# Designing a minibinder for a VOC domain-containing protein from Eubacteriales

Target sequence: MIIGQEHTGICVSNLDRSIAFYRDVMGFTMIKREEPKATRARKLGVPGSVIQIAVFEYGKGYQLELIQYLEPPNPNTYGEPVNSLGQVHISFKVDDIEKEIERMSKLGVEFVGGNDCEVNAEGPLKGWKWVYFKDPDGTNLELIEGDLERD

Starting minibinder sequence: SKEEEIKKDKKVLKVIVKILIEVVKKKGLSEKEKEEYRKKLEEQIKKIKNEKAREKYLKQIDNWIELALEGLSEEYIPYMIGMHYENVLRKEKQ

The predicted pose of the binder on its target:
Amino acid sequence: MIIGQEHTGICVSNLDRSIAFYRDVMGFTMIKREEPKATRARKLGVPGSVIQIAVFEYGKGYQLELIQYLEPPNPNTYGEPVNSLGQVHISFKVDDIEKEIERMSKLGVEFVGGNDCEVNAEGPLKGWKWVYFKDPDGTNLELIEGDLERD
Amino acid sequence: SKEEEIKKDKKVLKVIVKILIEVVKKKGLSEKEKEEYRKKLEEQIKKIKNEKAREKYLKQIDNWIELALEGLSEEYIPYMIGMHYENVLRKEKQ
């Protein structure tokens, strides 16, 4: 049976750039950075792969894995819009979304629809605040603030 | 051509990155030195041919100097400097 989510993995085009983004903009802690390694392409589904990985920890022990394919070249140069099939986004809880938007926009982040958040007007998540943005490769990300349970 | 404009603009962005890394490494500036760096950045930004990118960059000069003096990561600076330009290019393709 599936017993939990172990990590989220994302593909990046430049590992050092992405490390700087997730460390300095997102405030995550890098817990692992590996040397480049050749992999058996059959299990990745990408023949002749040489990859390099870094792993970040954030929140209550959640992990984000960054994977750069040094070989072969990426088939694209930037991520897809949020309405693209197969595209996902990662939503991060924040304690003060307006403060984070201000801080991150000074670091050059351009939030979707402007440097402000949306507020849910109705439903079970009424009053929750959210905004989309992108990482250096166009990976879809989100900040969200709402009534969070303690513990 | 558009390709030649982009290549020239990206060379200007690399100079801007070098200027900001220099500010990070000084770890403090007098008011006179801040004004000298502001003028250096403005001079380079005015060379950017893409008008939307140039306008966005002119608004960032004081913010960038402040971030560099606060110890902004040298590894992050190239991304920060390039992101508005790349966003403008993407919108032009759509």

Every structure and binding outcome here is predicted by computation, not measured.

## 1. What do leucine at 63 and lysine at 72 do?

The variant with N63L and L72K comes out behind in the prediction. In the binder's third helix, N63 rests against the target's K106 and hydrogen-bonds to its backbone, while leucine keeps only the packing. In the following loop, L72 grazes the target's L107, and lysine makes no lasting contact. The binder's Y79 also slips off the target's F21 and P136. Neither replacement can be singled out, and the starting design remains the parent sequence.

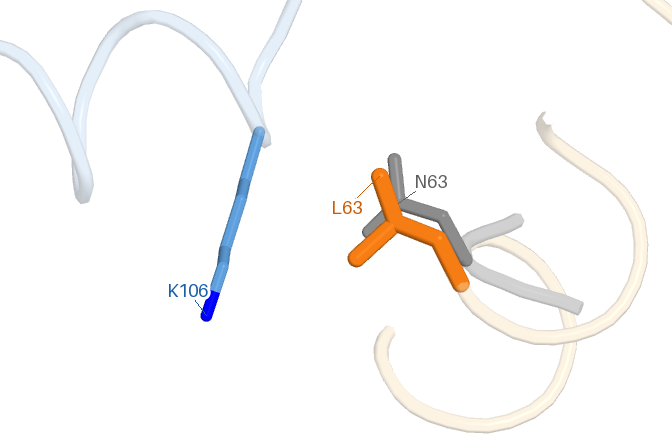
N63L beside the target's K106, with the old side chain in gray, the new one in orange and target residues in blue. The close-ups each come from a single predicted structure, whose polar contacts are dashed; the description keeps to bonds found in a majority of the models.

## 2. How about tyrosine at 63 and aspartate at 90?

With N63Y and R90D, predicted binding is much weaker. The binder can no longer be placed reliably, so there are no new contacts to read. Tyrosine may crowd the spot beside the target's K106, or the short, acidic aspartate may be a poor substitute for R90, which lies against the target's Y78 from the binder's fourth helix.

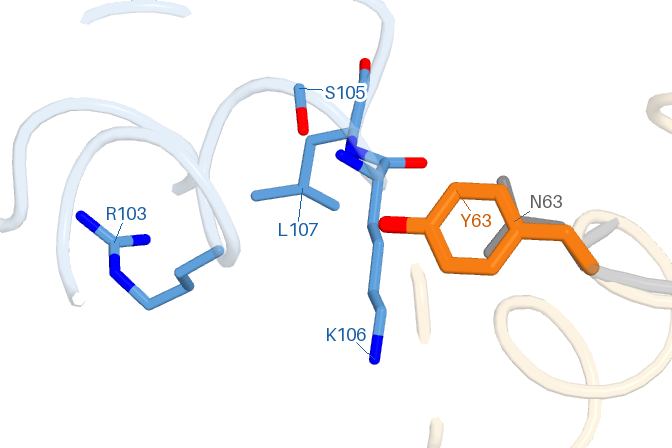
N63Y laid onto the earlier design's pose, near the target's R103, S105, K106 and L107.

## 3. What happens with lysine at 83?

M83K is predicted to be strongly deleterious. In the binder's fourth helix, M83 sits against the target's G108, whereas lysine only brushes G108 and Y78. The target's E110 gains a salt bridge to the binder's R90 but loses its bonds to K56 and H84. A glycine exposes a flat patch of backbone, which probably suits an uncharged side chain better than one whose charged tip needs water.

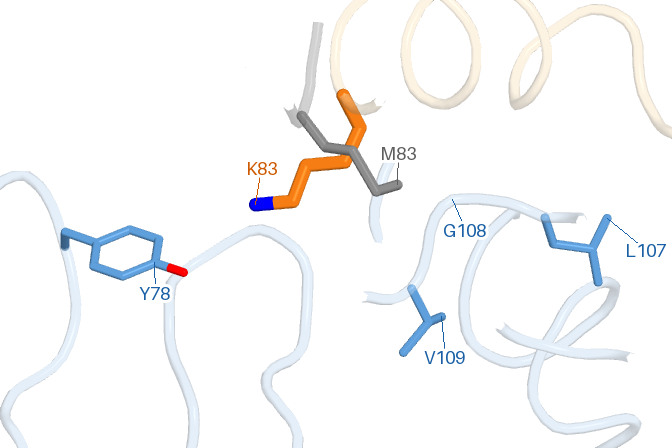
M83K with the target's Y78, L107, G108 and V109.

## 4. What is the effect of changing the first two helices?

Together, E3K and Y37F are predicted to be neutral. Neither binder position holds a contact with the target before or after, which probably explains why a charge reversal and a lost hydroxyl matter so little. Some contacts elsewhere rearrange without net benefit, and the parent sequence stays.

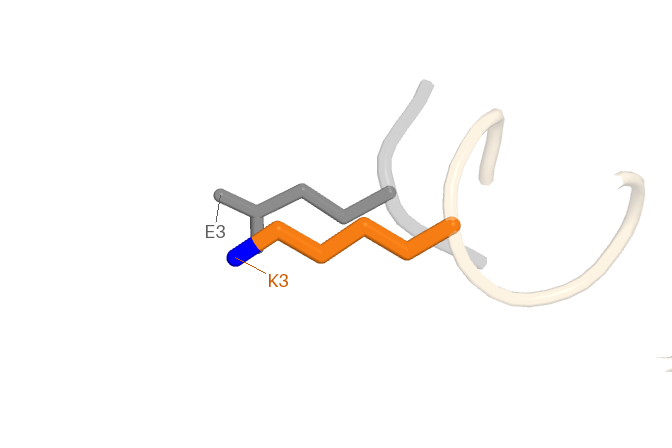
E3K, with no target residue close enough to be drawn.

## 5. What if the tyrosines at 76 and 79 are replaced?

Y76P with Y79F falls far behind in the prediction, and the binder shifts on the target. Early in the fourth helix, Y76 covers the target's A20, F21, V25 and L107 and hydrogen-bonds to the L107 backbone. Proline touches only D24. F79 keeps the target's F21 and P136 but trades R17 for V25. Losing the ring at 76 from this hydrophobic patch is a plausible cause, though the pairing leaves that unproven.

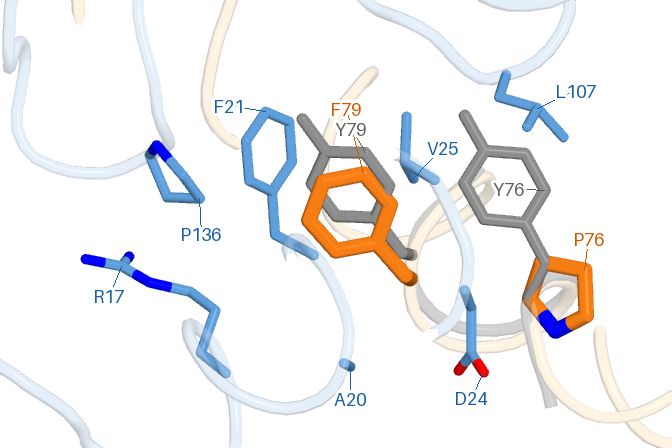
Y76P and Y79F near the target's R17, A20, F21, V25 and L107, with the old binder laid onto the new pose.

## 6. How do threonine at 83 and phenylalanine at 90 fare?

For M83T with R90F, predicted affinity is much lower, and no dependable binding arrangement emerges. Threonine is short and branched, so it may fail to reach the target's G108 as methionine does. Phenylalanine puts a rigid ring in place of the flexible arginine beside the target's Y78. Either could be responsible.

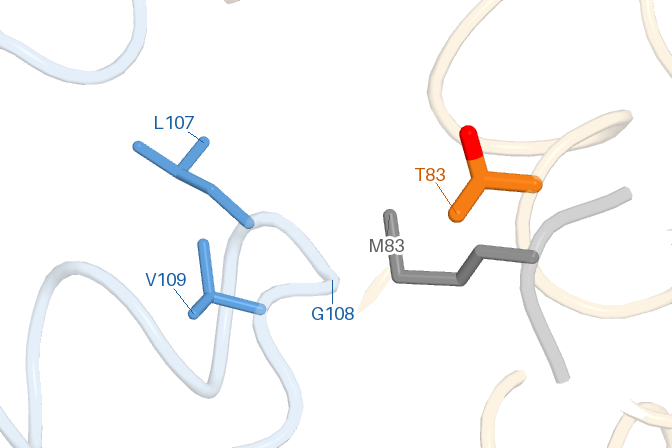
M83T with the target's L107, G108 and V109.

## 7. What comes of aspartate at 75 and phenylalanine at 76?

E75D and Y76F leave predicted binding about the same, so neither is kept. The binder's D75, in the loop before the fourth helix, preserves the salt bridge to the target's R23, though it sits near the like charge of D24. F76 still covers the target's A20, V25 and L107, swapping F21 for D24 and giving up the backbone hydrogen bond. This suggests the ring matters more than its hydroxyl.

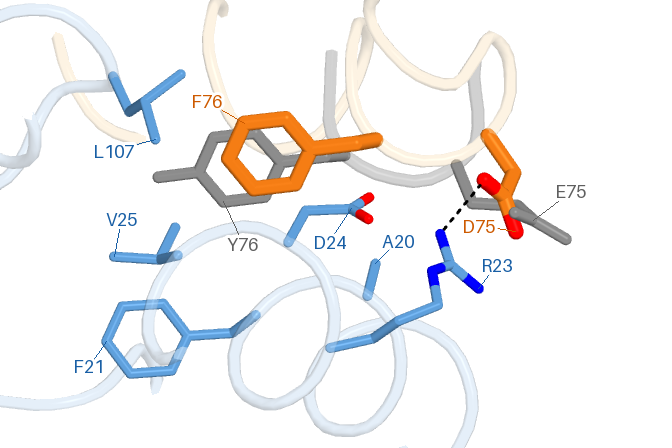
E75D and Y76F with the target's A20, F21, R23, D24, V25 and L107.

## 8. What do isoleucine at 72 and alanine at 93 bring?

L72I with K93A comes out ahead in the prediction and becomes the parent sequence. The contacts do not explain why: the binder's I72 skims the target's L107 as leucine does, and position 93 stays clear of the target. Alanine might steady the end of the fourth helix, or isoleucine the loop.

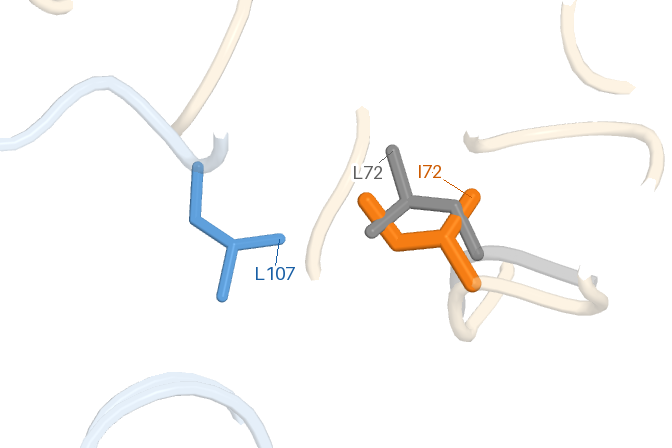
L72I beside the target's L107.

## 9. How does glutamate behave at 73?

S73E makes no real difference to predicted affinity and is not carried forward. In the parent sequence, this loop serine hydrogen-bonds to the target's R23 and D24, while glutamate simply leans on D24. Those bonds therefore look dispensable, perhaps because water can take their place.

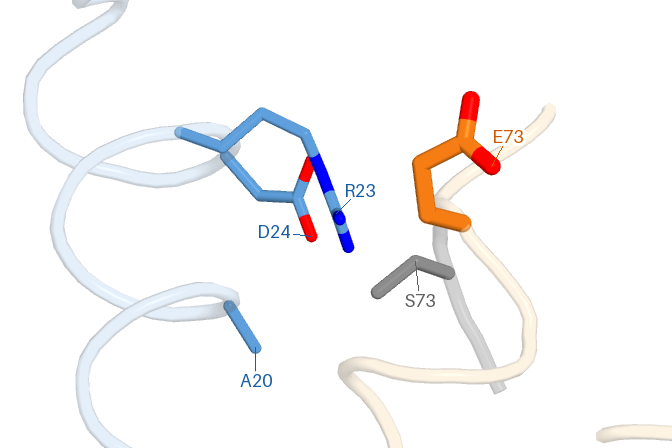
S73E with the target's A20, R23 and D24.

## 10. What about methionine at 75?

Predicted binding is weaker with E75M. The binder's glutamate forms a salt bridge with the target's R23, and methionine instead settles against A20. The new nonpolar contact apparently does not make up for depriving the arginine of a polar partner.

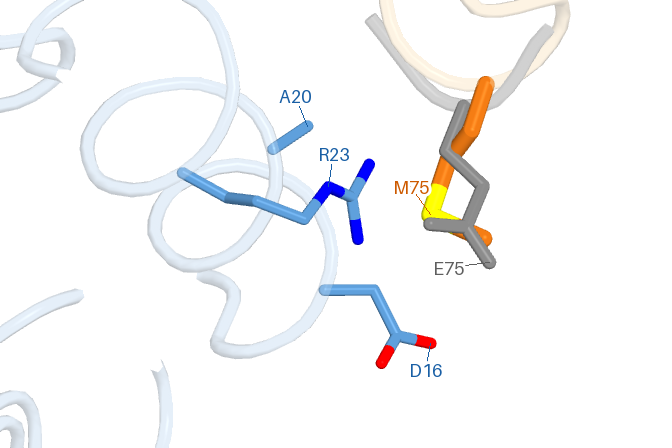
E75M with the target's D16, A20 and R23.

## 11. What does aspartate do at 63?

N63D is predicted to be neutral, and the parent sequence is unchanged. Aspartate still lies against the target's K106, but it lacks the amide hydrogens that let asparagine donate a bond to the backbone. The binder's L67 picks up K106, while its H84 lets go of the target's E110. Since the backbone bond can go without a net cost, its loss alone may not explain the earlier variants at 63.

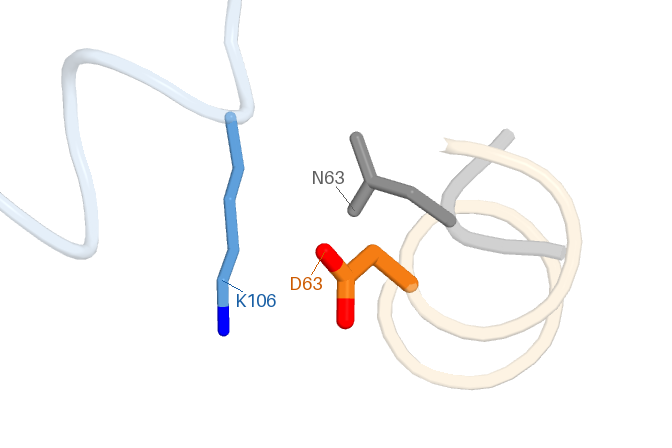
N63D beside the target's K106.

## 12. What follows from phenylalanine at 56 and aspartate at 66?

With K56F and E66D, both in the binder's third helix, predicted affinity is higher, and this variant becomes the parent sequence. K56 gives up its salt bridge to the target's E110, and neither F56 nor D66 makes a lasting contact with the target. The bridge is evidently not essential, but the contacts offer no reason for the gain.

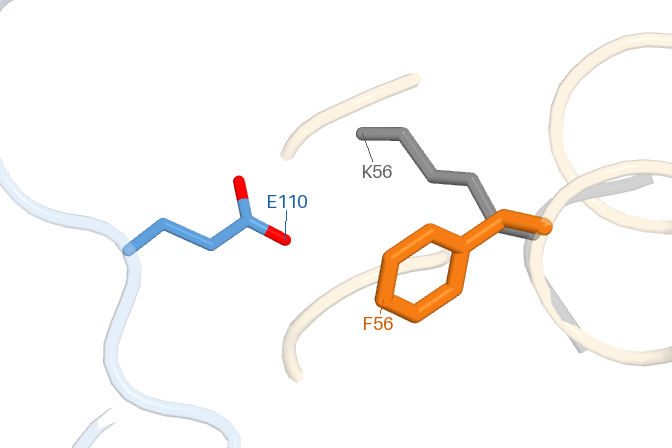
K56F near the target's E110.

## 13. And phenylalanine at 73?

S73F comes out far behind in the prediction. The serine's hydrogen bond to the target's D24 gives way to a ring pressed against that aspartate, and a new salt bridge from the binder's K91 to the target's E110 does not compensate. Glutamate loses the same hydrogen bond harmlessly, so the likelier problem is a bulky hydrophobic group beside a charge that prefers water.

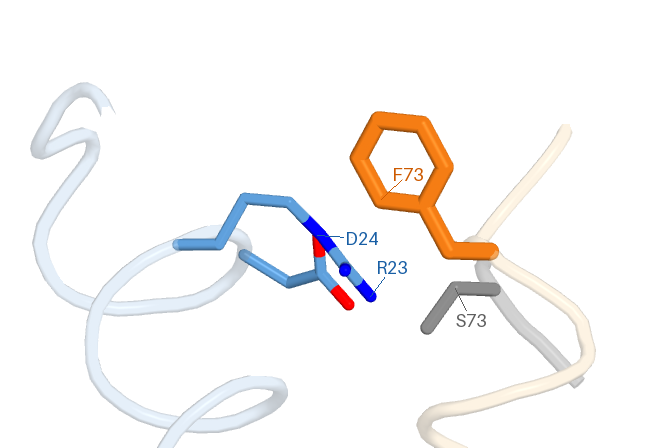
S73F with the target's R23 and D24.

## 14. How do leucine at 80 and lysine at 90 compare?

The pair M80L and R90K is predicted to be strongly deleterious. The binder's L80 meets the target's L107 just as methionine does, while K90 keeps only a glancing contact with the target's Y78. Arginine's flat guanidinium group may suit an aromatic ring better than lysine's tip. Every variant lacking R90 does badly, but each carries another replacement, and here branched leucine could also fit less well.

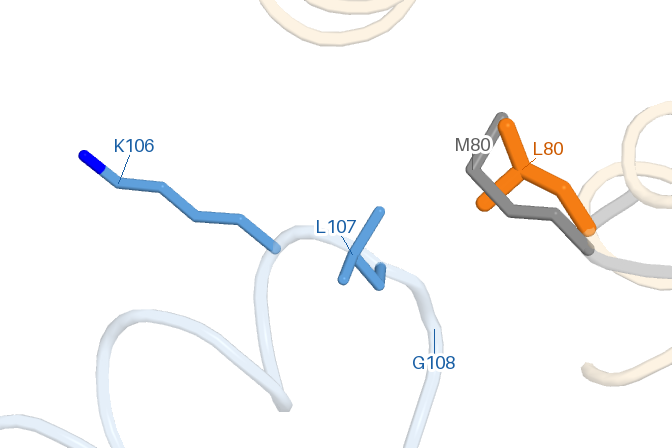
M80L with the target's K106, L107 and G108.

## 15. What happens with valine at 79?

Y79V makes predicted binding much stronger and joins the parent sequence. The binder's tyrosine spans the target's R17, F21 and P136, whereas valine touches only R17. One helical turn along, the binder's M83 moves from G108 onto F21 and P136, and R90 gains a hydrogen bond to the target's Y78. The smaller side chain seems to make room for methionine on that hydrophobic surface, letting the helix sit better.

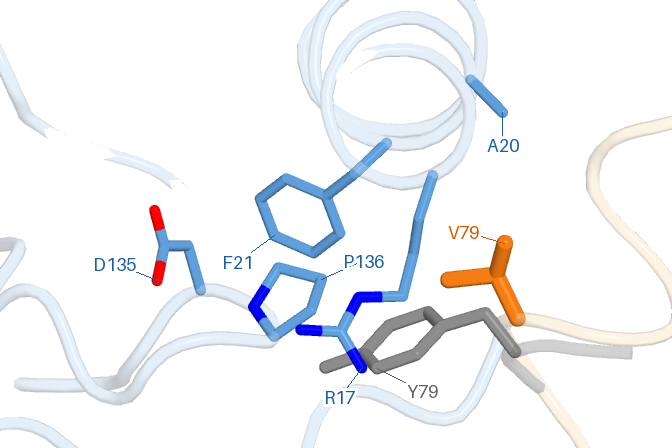
Y79V with the target's R17, A20, F21, D135 and P136.

## 16. What do serine at 75 and arginine at 87 change?

E75S with N87R comes out level in the prediction and is not kept. The binder's S75 holds the target's R23 by a hydrogen bond in place of a salt bridge, so a polar partner may be enough there. In the fourth helix, R87 turns asparagine's hydrogen bond with the target's E110 into a salt bridge and also bonds to the G108 backbone, but the binder's H84 loses its bond to E110. Gains and losses may cancel.

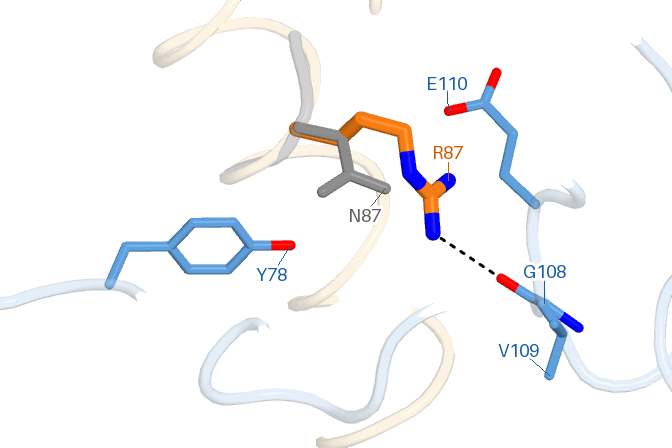
N87R with the target's Y78, G108, V109 and E110.

## 17. How does aspartate fare at 79?

Predicted affinity is much lower with V79D. The binder's aspartate touches the target's R17 and P136 but forms no salt bridge with the arginine. The binder's M83 leaves F21 and returns to G108, and E75 loses its bridge to the target's R23. Small size is apparently not enough, probably because a charge is costly beside this hydrophobic surface.

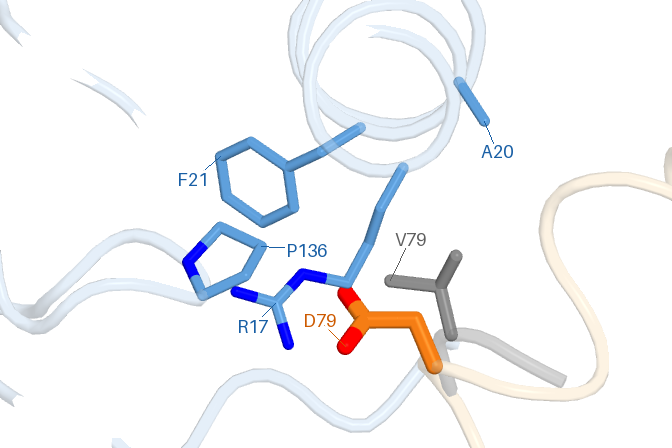
V79D with the target's R17, A20, F21 and P136.

## What does this target want from a binder?

The best design is variant 15, which carries K56F, E66D, L72I, Y79V and K93A. It comes out far ahead of the starting design in the prediction, with a confidently modelled interface.

Final sequence: SKEEEIKKDKKVLKVIVKILIEVVKKKGLSEKEKEEYRKKLEEQIKKIKNEKAREFYLKQIDNWIDLALEGISEEYIPVMIGMHYENVLRKEAQ

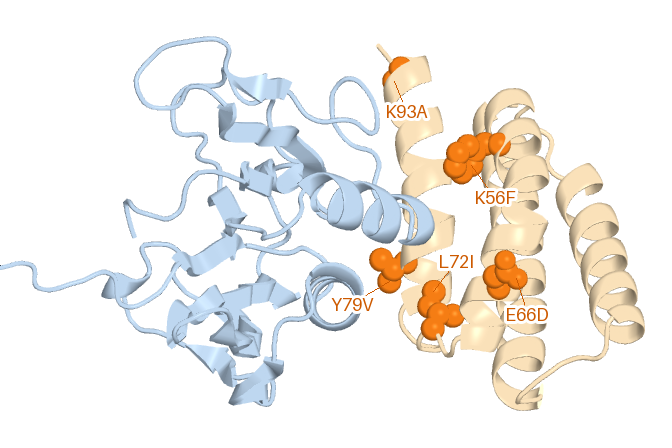
The final complex, with the target in pale blue, the binder in pale orange and side chains that differ from the start as orange spheres.

The predictions favor a nonpolar core built on the binder's fourth helix. They point to an aromatic ring at 76 over the target's A20, V25 and L107, a small hydrophobic residue at 79 beside R17, and methionine at 83 reaching F21 and P136. The binder's L67, I72 and M80 gather around the target's L107.

Around that core, they favor polar side chains: serine or glutamate at 73 near the target's D24, a hydrogen-bonding or acidic partner at 75 for R23, and asparagine or aspartate at 63 against K106. The binder's H84 and N87 bond to the target's E110, which does not need a lysine at 56. Arginine at 90, against the target's Y78, seems worth keeping, though it is never changed alone.

The predictions disfavor aspartate at 79, lysine at 83, phenylalanine at 73 and methionine at 75. Proline at 76, threonine at 83, leucine at 80 and large hydrophobic residues at 63 are also suspect, but appear only alongside other replacements.